# Designing a minibinder against OsmC

The target is the archaeal osmotically inducible protein OsmC.

Target sequence: MHPPHEANPLDGALTGNGMRGTVAWNGHGYDGQTEGGKRFSIYDQDSPSPMEMVLHAHATCSLIDVIGGLKDRRGNLREARVEIDSSRASESPRVFEKIHFVYVVRGDVPETLVDRIIHRSHEKLCSVGIMLTRGGVDLTWELDFKA

Starting binder sequence: QEPSPRDIEAFDEMADAIATAIILLSRGEYTAESFERLKREYERFKRRVPDQEELREEVRREFEEFERAFRASQ

Predicted complex (target, then binder):
Amino acid sequence: MHPPHEANPLDGALTGNGMRGTVAWNGHGYDGQTEGGKRFSIYDQDSPSPMEMVLHAHATCSLIDVIGGLKDRRGNLREARVEIDSSRASESPRVFEKIHFVYVVRGDVPETLVDRIIHRSHEKLCSVGIMLTRGGVDLTWELDFKA
Amino acid sequence: QEPSPRDIEAFDEMADAIATAIILLSRGEYTAESFERLKREYERFKRRVPDQEELREEVRREFEEFERAFRASQ
Repeated sequence: MHPPHEANPLDGALTGNGMRGTVAWNGHGYDGQTEGGKRFSIYDQDSPSPMEMVLHAHATCSLIDVIGGLKDRRGNLREARVEIDSSRASESPRVFEKIHFVYVVRGDVPETLVDRIIHRSHEKLCSVGIMLTRGGVDLTWELDFKA
Repeated sequence: QEPSPRDIEAFDEMADAIATAIILLSRGEYTAESFERLKREYERFKRRVPDQEELREEVRREFEEFERAFRASQ
């Protein structure tokens, strides 16, 4: 039996709509590698859990939109971070139930622009957040702004 | 003269469209076709809100700043 060229759906990365990568057990933790060769560790010494990676991926996805949306004004930022709080179900499989972000933004940038970018990112454009919301997670945020 | 609820709605819709465009451009996901649609939305906004100079000026500044960023990316 010879399925030609092992045509499985993950090989669809050659069509430009897929993402590929590996995670391999290394004897005591897990090593991840992206399609572009970028590496990270999971459940290894001083490395995050899978749930921590999901939580921080969401925060990062949203913050990227804020920084990117400020573009030429980025030089006026003194601080831009997300403080993360979450809760998980008390019973297995202990899924996230609520996630709350506080966007801490300091600098000579327009507060109303920052607020609107966050709103649009959360409502329409942050893929990680949208997947979580579709899964029933209650996602909320607030902006802690000072010029 | 104070803006009506319809004026505020039109302003918010236009400001949201510009913010969406800003985000997509920053991700490298914005196209010339997207910009043509945004231009039509901007012209529609001007027709919907003819008498609110302050709102129109704010949108104009944001749209023109975005247009400069878009053209610089081409």

All structures and binding outcomes here are in silico predictions, a model's reading of the interface rather than measurements.

## A15→L and D16→N

What do these changes to the binder's first helix do? The pair is predicted to be strongly deleterious. In the starting design, our first reference, A15 rests against target R116, while D16 forms a salt bridge with R116 and touches target R120. The variant cannot be placed reliably. Losing an acid beside two arginines is a plausible cause, though the bulkier leucine may contribute.

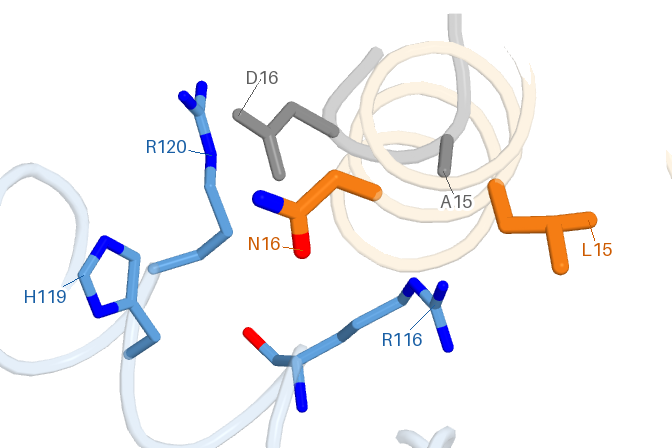
Binder changes D16→N and A15→L near target R116, H119 and R120, with old side chains gray, new ones orange and target residues blue. Each close-up shows one of several predicted models, with close polar atoms joined by dashes; a bond that most other predictions lack is treated as absent in the text.

## A19→V and I22→A

What if one helix 1 side chain grows while another shrinks? This is predicted to be beneficial, and the variant becomes the reference. A19 touched only target R116, whereas valine also reaches I117 and R120. A22 keeps isoleucine's contact with target G69 and adds K71. The helices may now fit more closely, since binder E62, in helix 3, gains salt bridges to target K71 and R73.

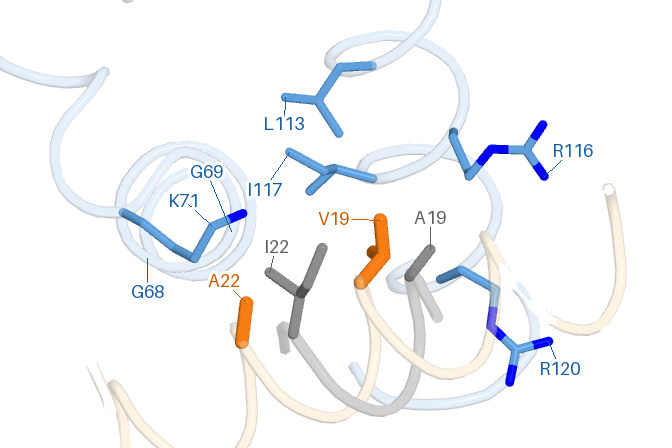
A19→V and I22→A, with target G69, K71, R116, I117 and R120.

## E9→R, E65→M and F66→T

How do one change in helix 1 and two in helix 3 fare? Together they are predicted to be beneficial, and all are carried forward. Binder M65 gives up glutamate's salt bridge to target R73 but lies along K71, D72 and R73, perhaps suiting their hydrocarbon portions. T66 only grazes K71, which phenylalanine rested on, and position 9 has no lasting contact either way. No single change can be credited.

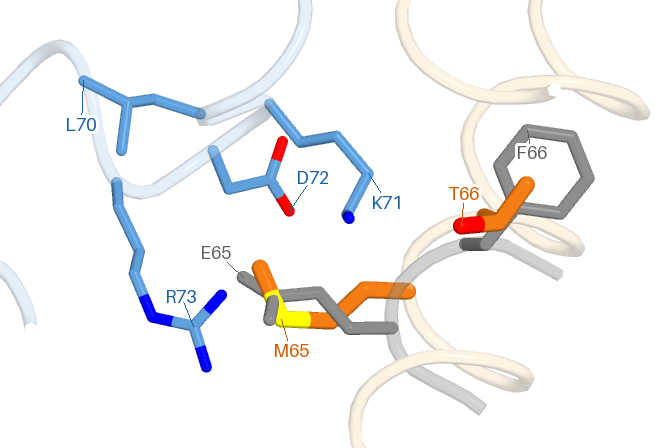
E65→M and F66→T beside target K71, D72 and R73.

## V19→I and R27→A

What comes of enlarging position 19 and trimming 27? The step is predicted to be highly deleterious. Isoleucine keeps valine's contacts and adds target L113, although binder I23 loses target I117. Alanine gives up all that R27 provided: a salt bridge to target D65, a hydrogen bond to the L125 backbone and packing against L125. That loss seems the likelier cause.

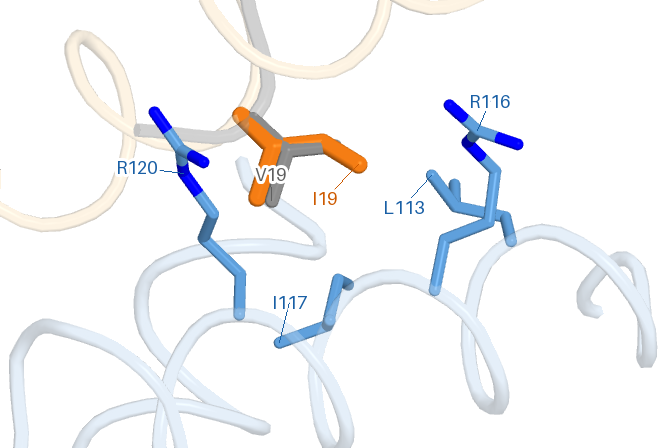
V19→I among target L113, R116, I117 and R120.

## I23→Q and E62→R

What about glutamine in helix 1 and arginine in helix 3? They are predicted to be severely deleterious, and no dependable complex emerges. In the reference, I23 sits against target D65, I117 and L125, a largely hydrophobic patch that may suit an amide poorly. E62 pairs with target K71 and R73, which would probably repel arginine.

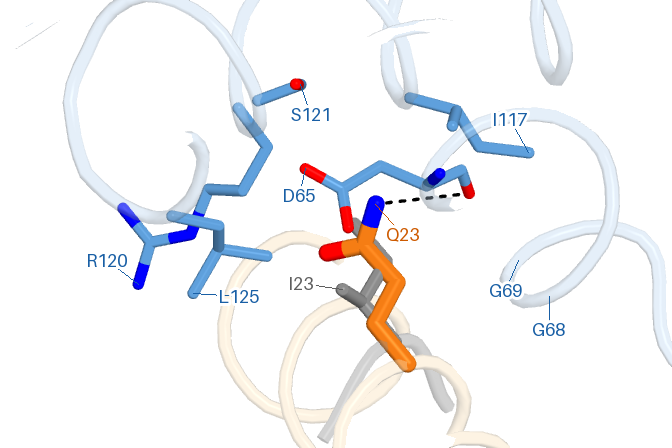
I23→Q with target D65, I117 and L125.

## R27→L and R68→K

What follows from replacing two binder arginines? The result is predicted to be strongly deleterious, with the binder's position left uncertain. Binder R68 only brushes target D72, and lysine preserves its charge. Suspicion therefore falls on leucine, which cannot reproduce R27's polar bonds to target D65 and L125.

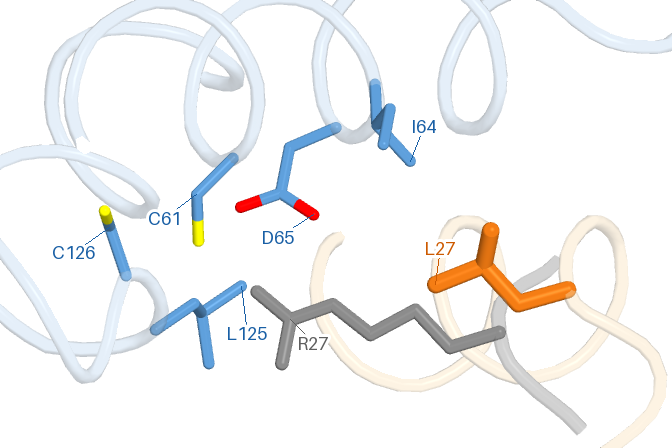
R27→L near target I64, D65 and L125.

## D12→L and R68→A

How does the binder respond when two charged residues turn nonpolar? The changes are predicted to be deleterious by a wide margin. D12, in helix 1, forms a salt bridge with target R116, which leucine hardly reaches. Alanine loses only R68's faint contact with target D72, so the missing bridge probably matters more.

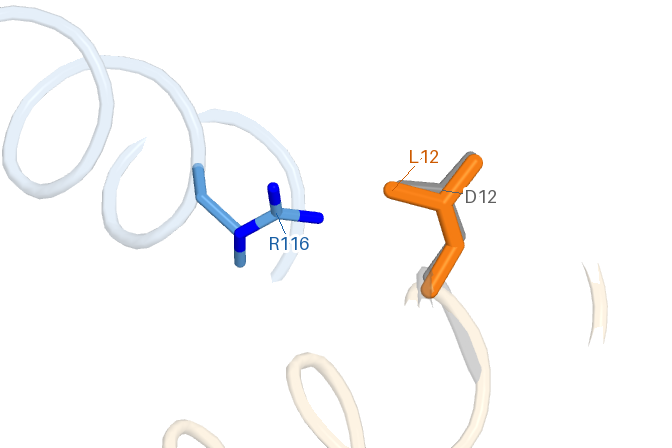
D12→L beside target R116.

## S26→D, M65→Y and R68→M

What is the effect of an acid in helix 1 plus two changes in helix 3? The trio is predicted to be highly deleterious and yields no trustworthy placement. S26 lies against target G68, where a charge may lack a partner. Tyrosine may fit target K71, D72 and R73 less well than flexible methionine, and the peripheral R68 is lost too. These effects cannot be separated.

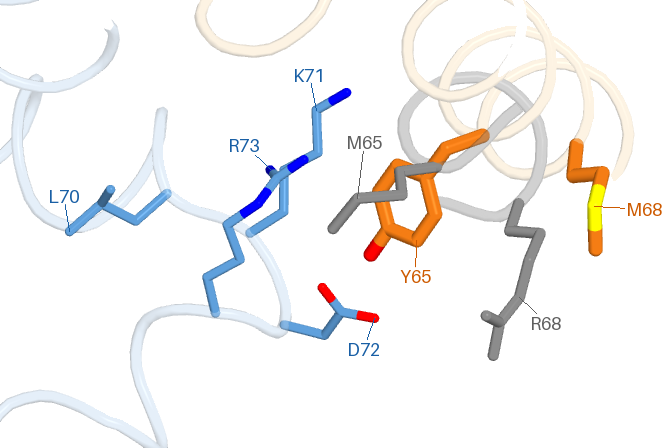
M65→Y and R68→M near target K71, D72 and R73.

## F11→W, A22→I, I23→M and R27→K

What do four helix 1 changes within the same chemical classes achieve? They are predicted to be deleterious. W11, like phenylalanine, skims target R116, and I22 keeps alanine's partners. M23 adds target R120 and S121, while K27 retains both polar bonds but no longer packs against L125. Elsewhere, binder V19 loses target R120, and binder E62 and M65 lose contacts with K71, suggesting that the added bulk shifts the fit.

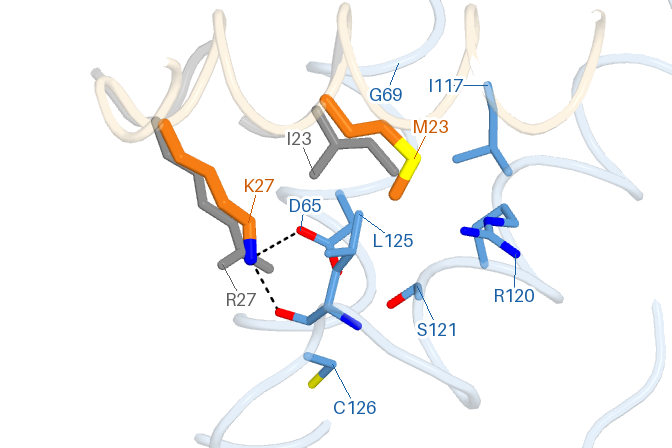
I23→M and R27→K with target D65, I117, R120, S121 and L125.

## I18→D, V19→A, T20→S and E62→F

What happens when three neighbours in helix 1 change along with position 62? This combination is predicted to be severely deleterious. D18 turns a marginal contact with target K71 into a salt bridge, but F62 forfeits the bridges to K71 and R73. A19 loses target I117 and R120, and S20 keeps threonine's hydrogen bond to R120 but loses L125. The new bridge apparently cannot offset these losses.

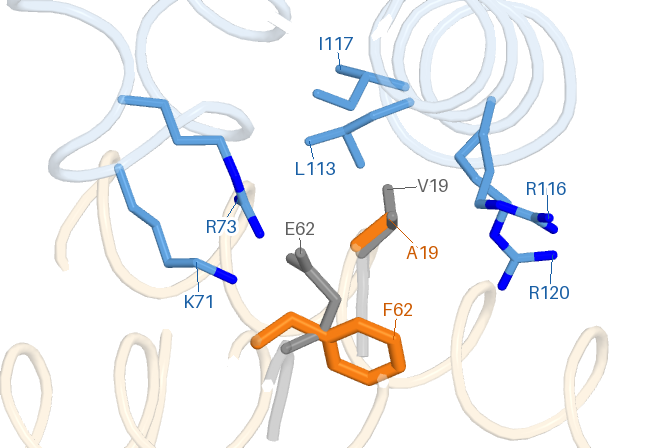
V19→A and E62→F with target K71, R73, R116, I117 and R120.

## A15→M and T20→D

How do methionine and aspartate fare in helix 1? The pair is predicted to be beneficial, giving a new reference. M15 rests on target R116, as alanine did. D20 replaces a hydrogen bond to target R120 with salt bridges to R120 and K124, and still touches L125. An acid plausibly suits this basic stretch, though its effect is not isolated.

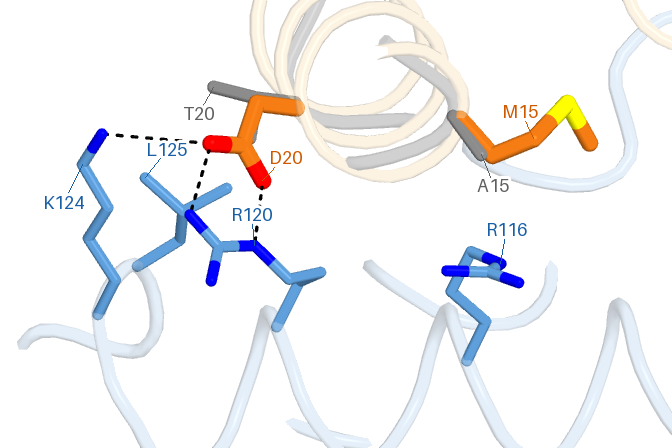
T20→D and A15→M with target R116, R120, K124 and L125.

## R48→Q and A69→E

What of two positions with no lasting target contact? These changes are predicted to be neutral, so the reference stays. Q48, in helix 2, remains uninvolved. Binder E69, in helix 3, touches target K71 and bridges to R74, and binder R68 gains a bridge to target D72. However, E69 also lies close to that acidic D72, so attraction and repulsion may cancel.

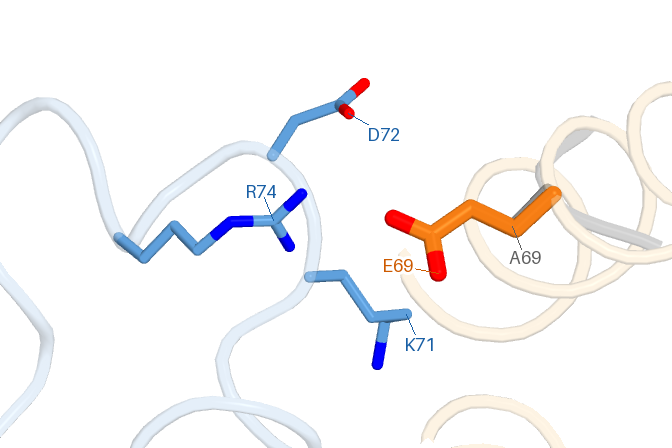
A69→E near target K71, D72 and R74.

## Q1→G, S26→Y, E36→A and R61→I

What results from changes scattered across the binder? The set is predicted to be beneficial, and all four enter the reference. S26 touched only target G68, whereas tyrosine spreads over I64, I67, G68 and R74. Positions 1 and 36 stay clear of the target, and I61 merely grazes target R73. The ring is thus the likeliest contributor, even though binder I23 loses target I117 and binder R27 stops packing against L125.

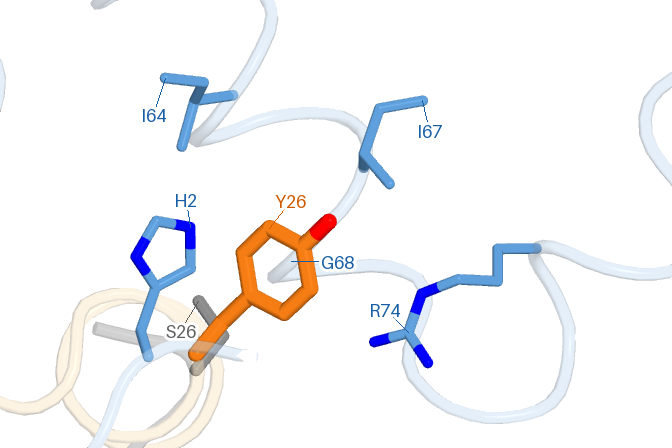
S26→Y with target I64, I67, G68 and R74.

## D12→N, V19→L and Y26→S

How do these three helix 1 changes compare with the reference? They are predicted to be strongly deleterious. N12 hydrogen-bonds to target R116 but loses the salt bridge. L19 trades target R120 for L113, and S26 retreats from tyrosine's broad patch to G68 alone. Any of these could contribute.

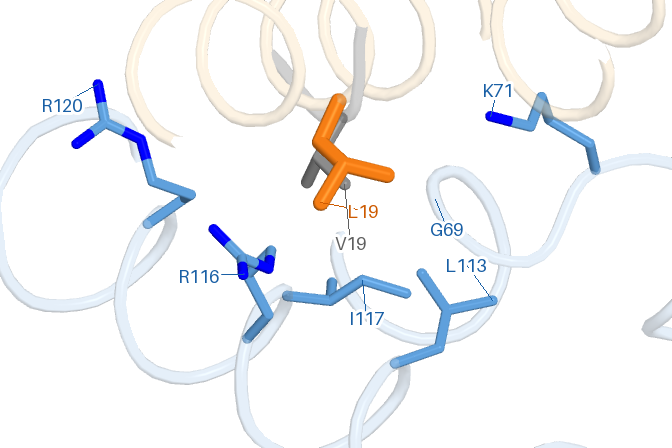
V19→L with target L113, R116, I117 and R120.

## V19→F and A22→L

What do larger side chains at 19 and 22 bring? This step is predicted to be highly deleterious. F19 gains target G69 and L113 but loses R120. L22 keeps target K71 but loses G69, and binder E62 no longer bridges to K71. The extra bulk may push the binder out of its close fit.

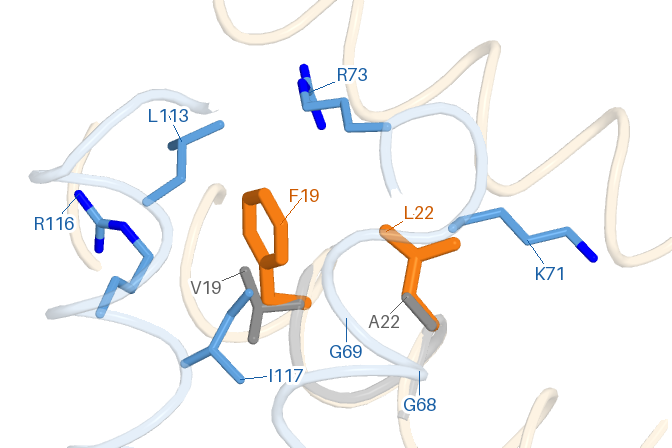
V19→F and A22→L with target G69, K71, L113, R116 and I117.

## L25→E, R27→L and R68→K

What does a glutamate at 25 do alongside the two arginine replacements? On this reference, the three are predicted to be deleterious. Position 25 has no lasting contact before or after, and binder K68 turns a faint contact with target D72 into a salt bridge. L27 loses arginine's polar bonds and only brushes target I64 and D65, which again points to R27's value. Binder A22 also loses target G69.

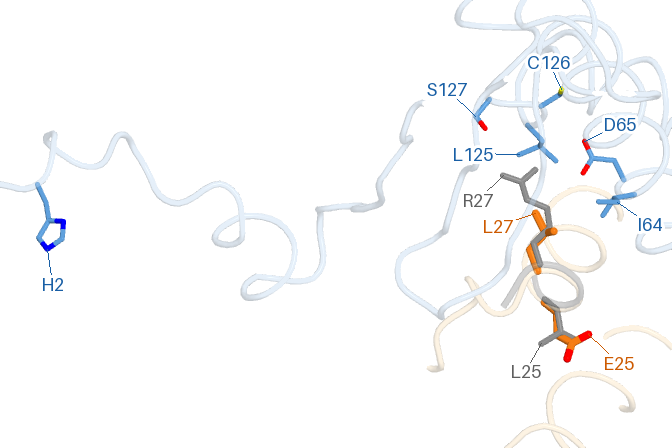
R27→L and L25→E near target I64, D65 and L125.

## D16→L and L24→Q

What if helix 1 loses an acid at one site and a leucine at another? The outcome is predicted to be severely deleterious, with no reliable binding arrangement. In the reference, D16 bridges to target R116 and R120, and L24 rests on target L125. Leucine cannot form those bridges, and glutamine is a less natural partner for L125, so either change could be responsible.

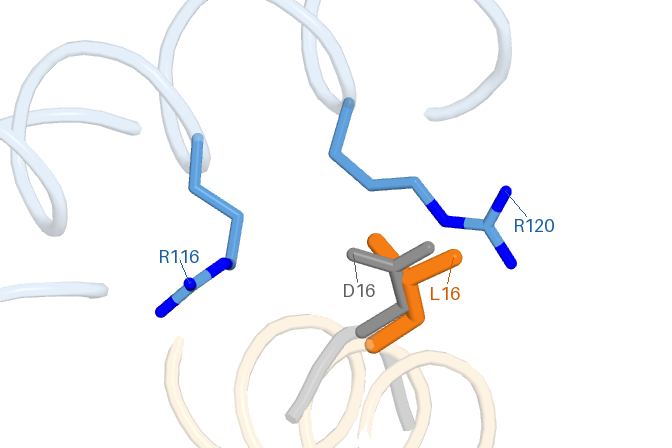
D16→L beside target R116 and R120.

## What this target wants from a binder

The best design is the reference established by Q1→G, S26→Y, E36→A and R61→I. It is predicted to bind far better than the start, with a confidently modelled interface.

Final binder sequence: GEPSPRDIRAFDEMMDAIVDAAILLYRGEYTAESFARLKREYERFKRRVPDQEELREEVRIEFEMTERAFRASQ

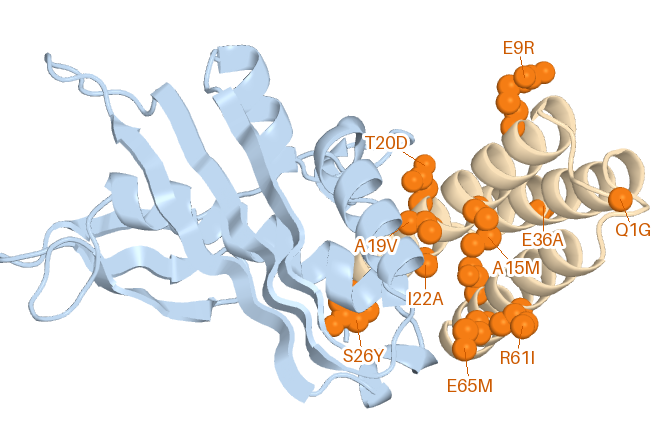
The final complex, with the target pale blue, the binder pale orange and side chains that differ from the start as orange spheres.

Every step combines changes, so preferences at single positions are inferences. The predictions favor an interface carried mainly by helix 1, with acids at binder positions 12, 16 and 20 facing target R116, R120 and K124, and M15 resting on R116. They favor a compact middle, with valine at 19 and alanine at 22, followed by hydrophobic I23 and L24 against target L125. Beyond these, tyrosine at 26 covers target I64, I67, G68 and R74, and arginine at 27 holds target D65 and the L125 backbone. From helix 3, they favor an acid at 62 for target K71 and R73, with methionine at 65 lying alongside.

The predictions disfavor designs that remove the charges at binder positions 12, 16, 27 or 62, enlarge 19 or 22, or make 23 or 24 polar. A new salt bridge at one site does not reliably make up for contacts lost at another.